Changing a minibinder against a taurine transporter ATP-binding subunit

The target is the ATP-binding subunit of a taurine transporter from Pseudomonadota, possibly just one domain of it: MEGPGAERGVVFQNEGLLPWRNVQENVAFGLQLAGVSREQRLATARDMLKKVGLEGAEKRFIWQLSGGQRQRVGIARALAANPQLLLLDEPFGALDAFTREQMQTLLLRLWHETGKQVLLITHDIEEAVFMATELVLLSPGPGRVLERLPLEFARRYVAGEPVRSIKSDPRFIEQREYVLSRVFEQREAFS

The starting binder is a 65-residue minibinder: DEEKERLYEEYLEMVEEVAEELRERFGDEPAKEVARILKAKGERVYNGEADPDYLFEILAIIENQ

Predicted starting complex, target first:
Amino acid sequence: MEGPGAERGVVFQNEGLLPWRNVQENVAFGLQLAGVSREQRLATARDMLKKVGLEGAEKRFIWQLSGGQRQRVGIARALAANPQLLLLDEPFGALDAFTREQMQTLLLRLWHETGKQVLLITHDIEEAVFMATELVLLSPGPGRVLERLPLEFARRYVAGEPVRSIKSDPRFIEQREYVLSRVFEQREAFS
Amino acid sequence: DEEKERLYEEYLEMVEEVAEELRERFGDEPAKEVARILKAKGERVYNGEADPDYLFEILAIIENQ
Repeated sequence: MEGPGAERGVVFQNEGLLPWRNVQENVAFGLQLAGVSREQRLATARDMLKKVGLEGAEKRFIWQLSGGQRQRVGIARALAANPQLLLLDEPFGALDAFTREQMQTLLLRLWHETGKQVLLITHDIEEAVFMATELVLLSPGPGRVLERLPLEFARRYVAGEPVRSIKSDPRFIEQREYVLSRVFEQREAFS
Repeated sequence: DEEKERLYEEYLEMVEEVAEELRERFGDEPAKEVARILKAKGERVYNGEADPDYLFEILAIIENQ
């Protein structure tokens, strides 16, 4: 009861991968720094790589990976530390649209499977509307929280509804356009 | 430029308010890190290193009910 760590672990995916280390070593890096045995940290790394769809890539190096594969390694590394909250800052910004959607759905499935809370920072409105259970829109001018929207689409996805069905739903389109209109309205006032 | 500095100060005030809310909800470490990230983004925009549009950030919270 008493004596848990003072703070829960929070892992940030945005730190760069180590190019001089292979995939499993990258995933296990935080555990290595924490003094976890080689056997245990590599076993954990293999499990996390399987969860992100990179089973078999353990010995490859970062330069051998596609952009989407590198992002999967980063997520696996973040999960290997067993955080209570996964904080991701603009994690998918460099990805093409198809790969970006694959990563979004991967993250939602990981949330569903592990129960870990996720906090995603993004400027991509459609991504946020699709993935958030609660969306918080920030405005720089004037600086304030502009909107707080409870949203259902992430839960519908993990419950089995296809992405294409969700994103073509008039309710999804309406929420996306609402958030966009709020940003556009504030941008005009800010300029 | 006085207007730019005023807007930047208002932005920083918002970041602190968001951080306090996140502290109550998720604890000190997440709140501090979100604040650090948002302040760094604001600093890049204030210094002319990034487009102001990147400050329309969205926090997508993904959690069980």

The binder's two helices lie across a largely hydrophobic face of the target. Its strand, residues 58 to 62, runs between target strands, forming backbone hydrogen bonds with V118 to T122 on one side and T133 to V136 on the other. The binder loop before this strand meets target P140 and the helix bearing R187. All structures and binding changes here come from computer prediction, not from experiment. Each variant is made from the current lead and compared with it, beginning with the starting binder.

Problem. The binder's last residue, Q65, rests against target R155. Does Q65Y strengthen binding?

Solution. Yes, it is predicted to, and this variant becomes the current lead. Tyrosine also rests against R155. Elsewhere, binder F56 gains target F190 and binder L59 gains target L138, while some other contacts lapse. With the same partner at position 65, the local contacts do not explain the gain.

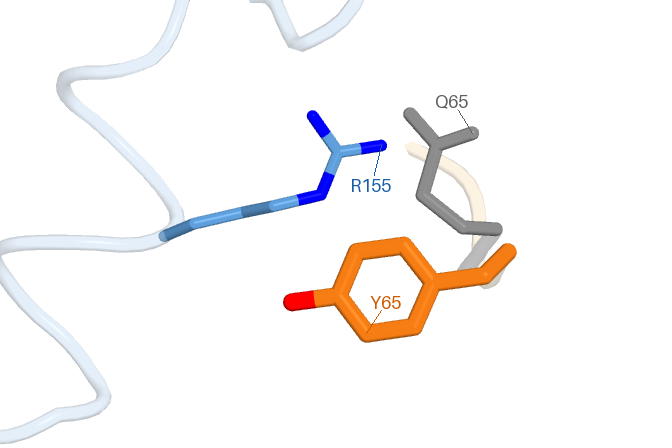
Q65Y beside target R155, with the old side chain in gray, the new one in orange and target residues in blue. Only one of the repeated predictions is pictured each time, with dashes for its possible hydrogen bonds; the discussion ignores those that don't recur across predictions.

Problem. Binder F56, in the loop before the strand, sits among target P140, Q186, R187 and F190. Say whether F56L raises binding.

Solution. It doesn't; it lowers predicted binding sharply, and the change is discarded. Leucine keeps P140, Q186 and R187 but loses F190. Although still hydrophobic, it probably lacks the reach and broad aromatic face needed to fill this spot.

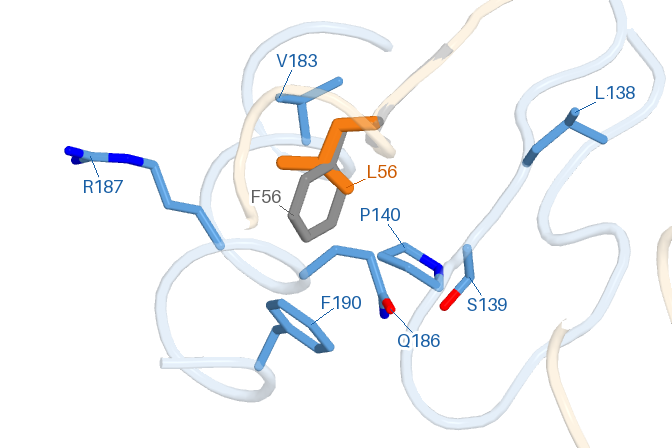
F56L among target P140, Q186, R187 and F190.

Problem. Binder E57, in the same loop, touches target I121, forms a backbone hydrogen bond with L138 and lies near the like charge of E90. Say we put E57H into the binder. Gain, loss, or no real change?

Solution. No real change is predicted, so E57 stays. Histidine keeps the I121 contact and backbone bond, and leans on E90 without a negative charge. Removing the repulsion is apparently not enough.

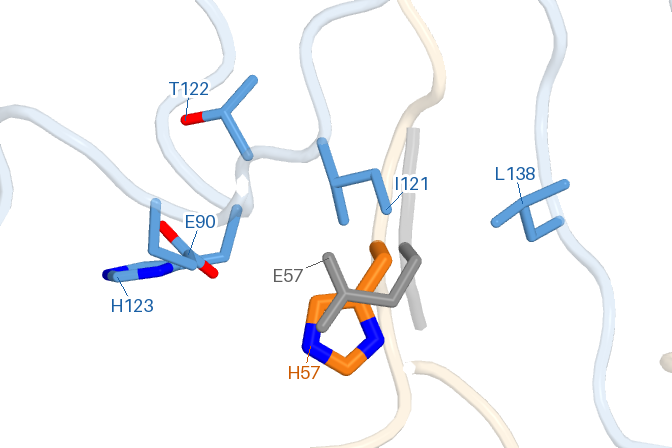
E57H with target E90, I121 and L138.

Problem. Binder E63, just past the strand, hydrogen-bonds to target Q117 and, through backbone, to T133, close to the like-charged E134. Does E63D strengthen binding?

Solution. No, predicted binding stays about the same, and E63 is retained. The shorter aspartate keeps these bonds, adds a backbone bond to target R155 and avoids E134. That nearby charge seems to cost little.

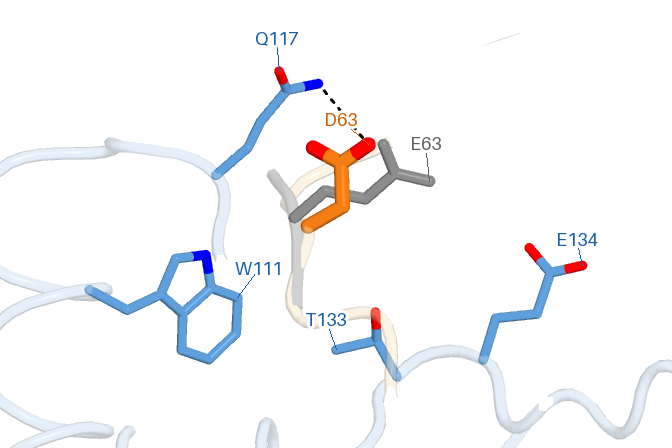
E63D with target Q117, T133 and E134.

Problem. Binder E57 still lies by target I121 and E90, with its backbone bonded to L138. Say whether E57M raises binding.

Solution. It does in the prediction, and E57M/Q65Y becomes the current lead. Methionine keeps the backbone bond and nestles against target I121, H123 and L138. Since histidine also removed the charge, the benefit more likely comes from a flexible, nonpolar chain fitting these neighbours.

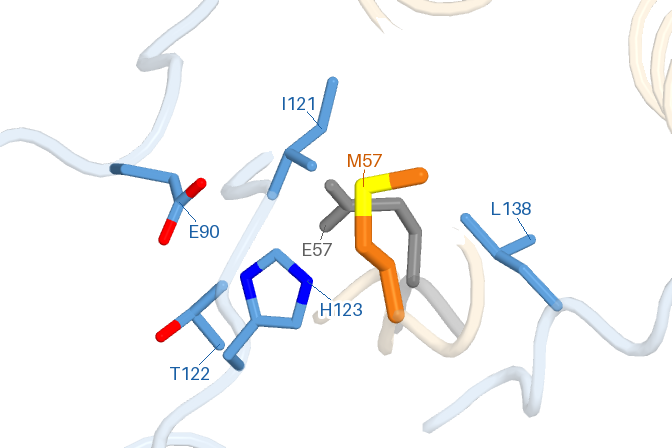
E57M with target E90, I121, H123 and L138.

Problem. Binder E17, in the first helix, touches target L146. Suppose we make E17H. Gain, loss, or no real change?

Solution. No real change is expected, and the lead stands. Histidine trades L146 for target R144, hydrogen-bonding to its backbone. The exchange appears to be an even one.

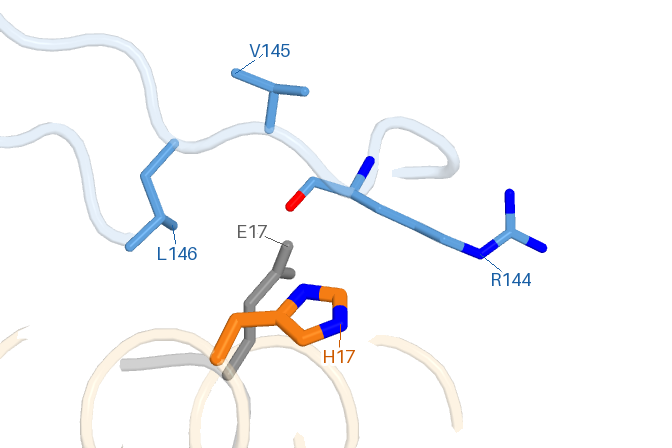
E17H beside target R144 and L146.

Problem. Binder E10, in the first helix, lies against target G141, P142 and F190. Does E10S strengthen binding?

Solution. No, modelled binding is about the same, so E10 stays. Serine keeps P142, loses the others and hydrogen-bonds to the backbone of target P140. The new bond may offset the lost surface, or neither may matter much.

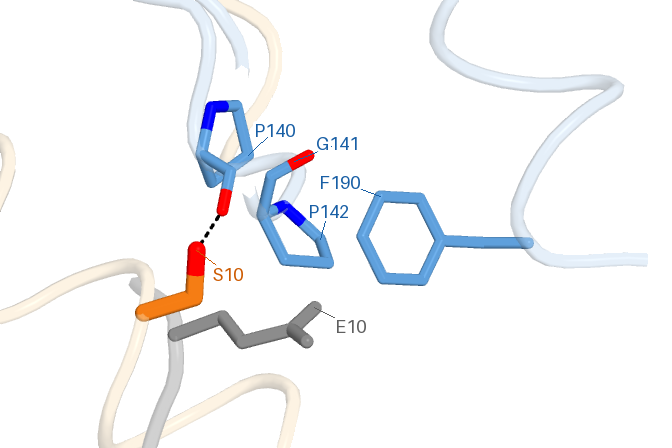
E10S with target P140, G141, P142 and F190.

Problem. Binder E33, in the second helix, only grazes target V10 and L87. Say whether E33Q raises binding.

Solution. It doesn't; predicted binding is flat, and the change is left out. Glutamine settles against V10, but a polar side chain probably gains little from that nonpolar neighbour.

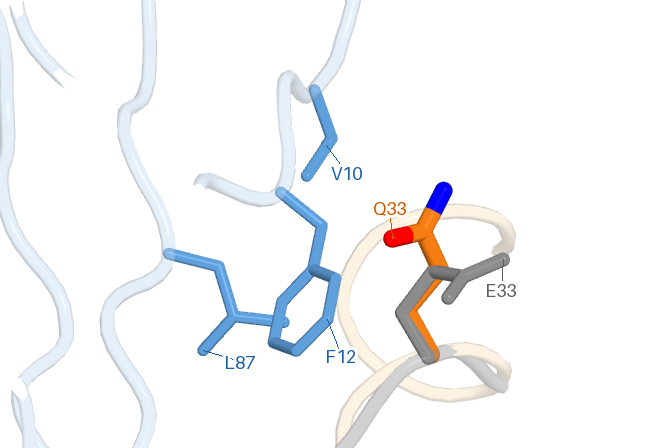
E33Q near target V10, F12 and L87.

Problem. In the current lead, binder Y65 just brushes target R155. Say we reverse the earlier change with Y65Q. Gain, loss, or no real change?

Solution. No real change is predicted, and Y65 remains. Glutamine brushes R155 just as lightly. Tyrosine's earlier advantage is not evident once M57 is present, so it may depend on the rest of the binder.

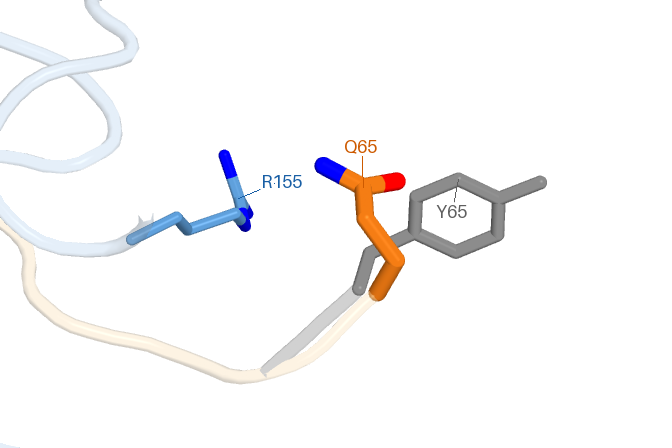
Y65Q beside target R155.

Problem. Binder E3, near the start of the first helix, makes glancing contact with target F190. Does E3R strengthen binding?

Solution. No, computed binding hardly moves, and E3 stays. Arginine only skims target F190 and S191, likely too peripheral a place for reversing the charge to matter.

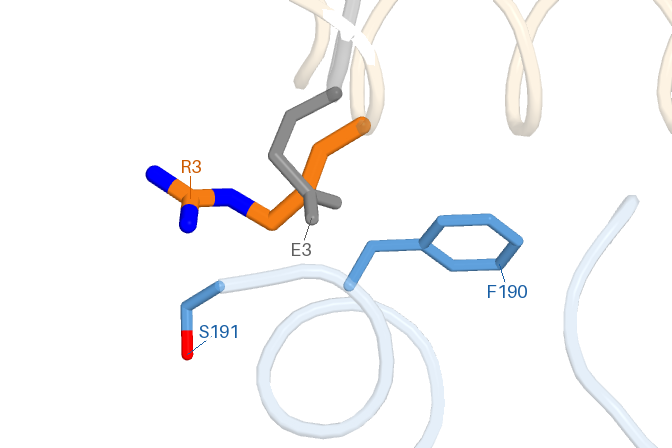
E3R near target F190 and S191.

Problem. Binder E10 again meets target G141, P142 and F190. Say whether E10A raises binding.

Solution. It doesn't; binding is predicted to be flat, and the lead is unchanged. Alanine still touches G141 and F190, suggesting that glutamate's length and charge contribute little.

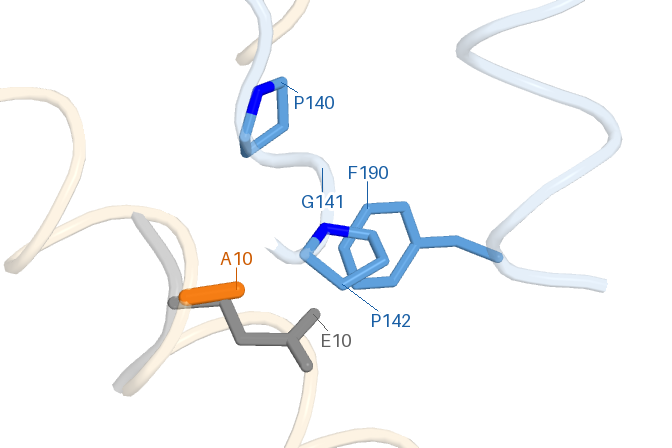
E10A with target G141, P142 and F190.

Problem. With binder E10 against the same target residues, suppose we make E10M. Gain, loss, or no real change?

Solution. No real change in the model, so E10 is kept. Methionine reproduces the contacts with G141, P142 and F190. Unlike position 57, this spot seems to offer no reward for a nonpolar chain.

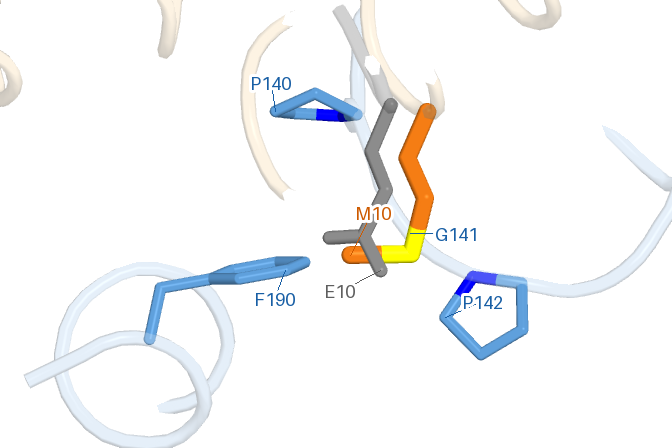
E10M with target G141, P142 and F190.

Problem. Binder R25, in the first helix, forms a salt bridge with target E134. Does R25K strengthen binding?

Solution. No, predicted binding stays about level, and R25 is retained. Lysine preserves the bridge, so either positive side chain appears to serve.

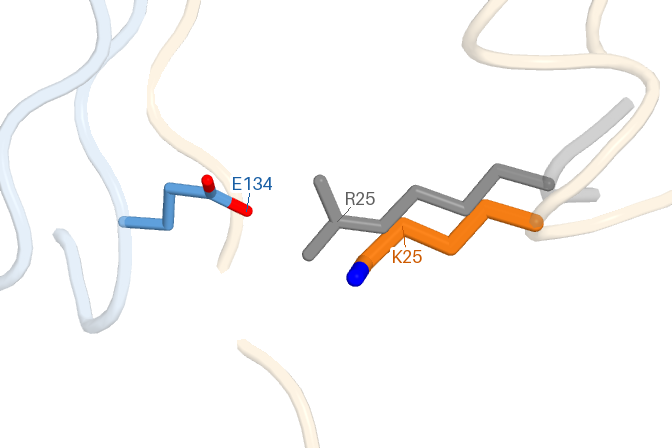
R25K beside target E134.

Problem. Binder N64, in the tail, touches target W111 and hydrogen-bonds to the backbone of G115. Say whether N64F raises binding.

Solution. It doesn't; the prediction is flat, and N64 stays. Phenylalanine gives up the bond and spreads over target W111, H112 and G115. The added surface may merely repay that loss.

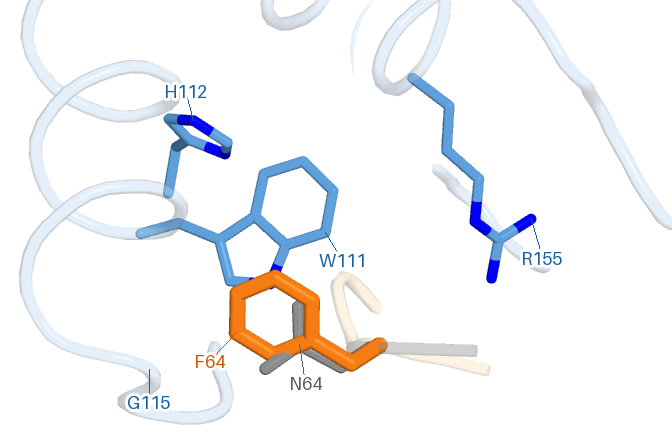
N64F with target W111, H112 and G115.

Problem. Binder E17 still touches target L146. Say we introduce E17K. Gain, loss, or no real change?

Solution. No real change is computed, and the lead stands. Lysine keeps L146 and hydrogen-bonds to the backbone of target R144. As with histidine, that bond seems to be worth little.

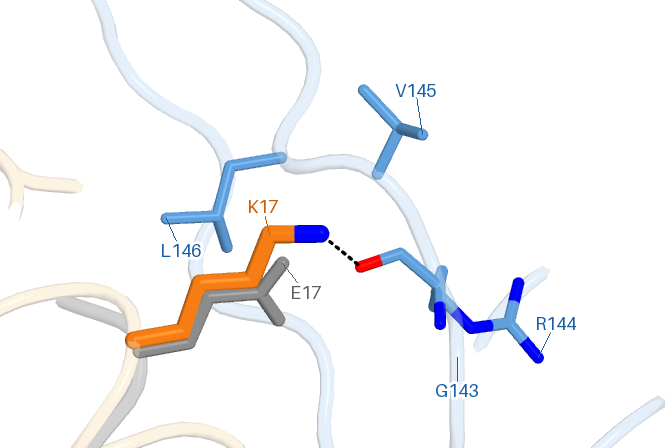
E17K beside target R144 and L146.

Problem. Binder M14, in the first helix, lies against target L138 and S139. Does M14Q strengthen binding?

Solution. No, modelled binding is much the same, so M14 stays. Glutamine leaves L138, touches target L146 and hydrogen-bonds to the backbone of S139. Binder Y11 now reaches L138, perhaps compensating.

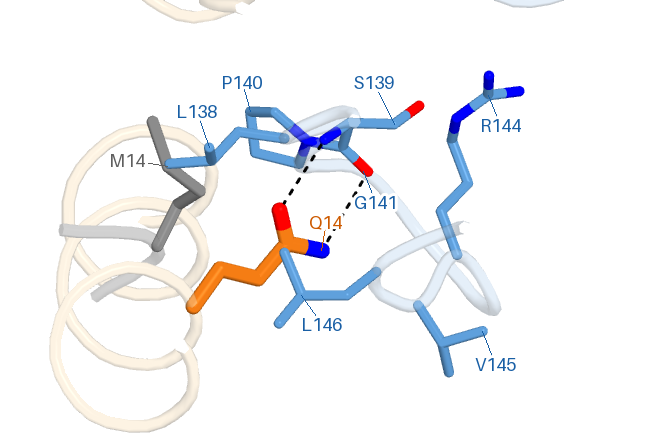
M14Q with target L138, S139 and L146.

Problem. Binder I37, in the second helix, contacts target F12, L87, D89 and I121. Say whether I37V raises binding.

Solution. It doesn't; expected binding is flat, and I37 is kept. The smaller valine loses F12 and L87, while binder L38 picks up target I121, which may cushion the loss.

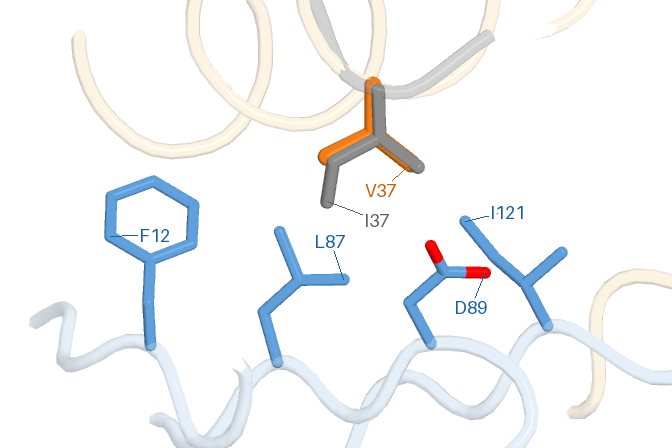
I37V among target F12, L87, D89 and I121.

Problem. Binder E17 rests against target L146. Suppose we shorten it with E17D. Gain, loss, or no real change?

Solution. No real change is predicted, and E17 stays. Aspartate scarcely reaches target R144 and L146, suggesting that the interface depends little on this side chain.

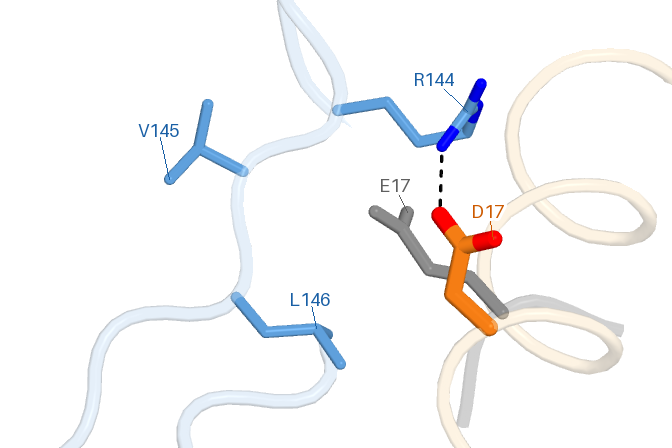
E17D near target R144 and L146.

The best design overall is E57M/Q65Y, which is predicted to bind better than the starting binder and has a confidently modelled interface: DEEKERLYEEYLEMVEEVAEELRERFGDEPAKEVARILKAKGERVYNGEADPDYLFMILAIIENY

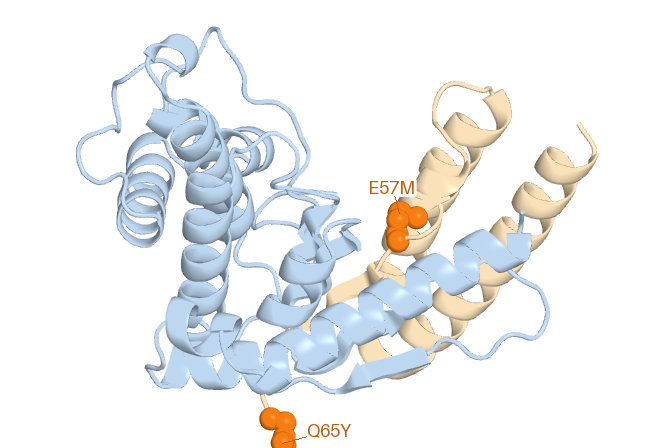
The final complex, with the target in pale blue, the binder in pale orange and the side chains changed by E57M/Q65Y as orange spheres.

For this target, the predictions favor an aromatic ring at binder position 56, reaching target P140 and F190, and a flexible nonpolar chain at 57, against target I121, H123 and L138. Tyrosine at 65 helps early on but looks dispensable alongside M57.

The modelled interface also rests on the binder's strand, with its backbone pairing and hydrophobic I58, L59, A60, I61 and I62, and on salt bridges from binder E21 to target R148 and binder K41 to target D89 and E90. These positions go untested, so their importance is inferred from structure. At binder position 25, arginine or lysine can pair with target E134.

Binder positions 3, 10, 14, 17, 33, 37, 63 and 64 tolerate the changes tried, with no predicted gain. Above all, the predictions argue against shrinking F56 to leucine, and against counting on an extra peripheral hydrogen bond, or the removal of a like charge alone, to improve binding.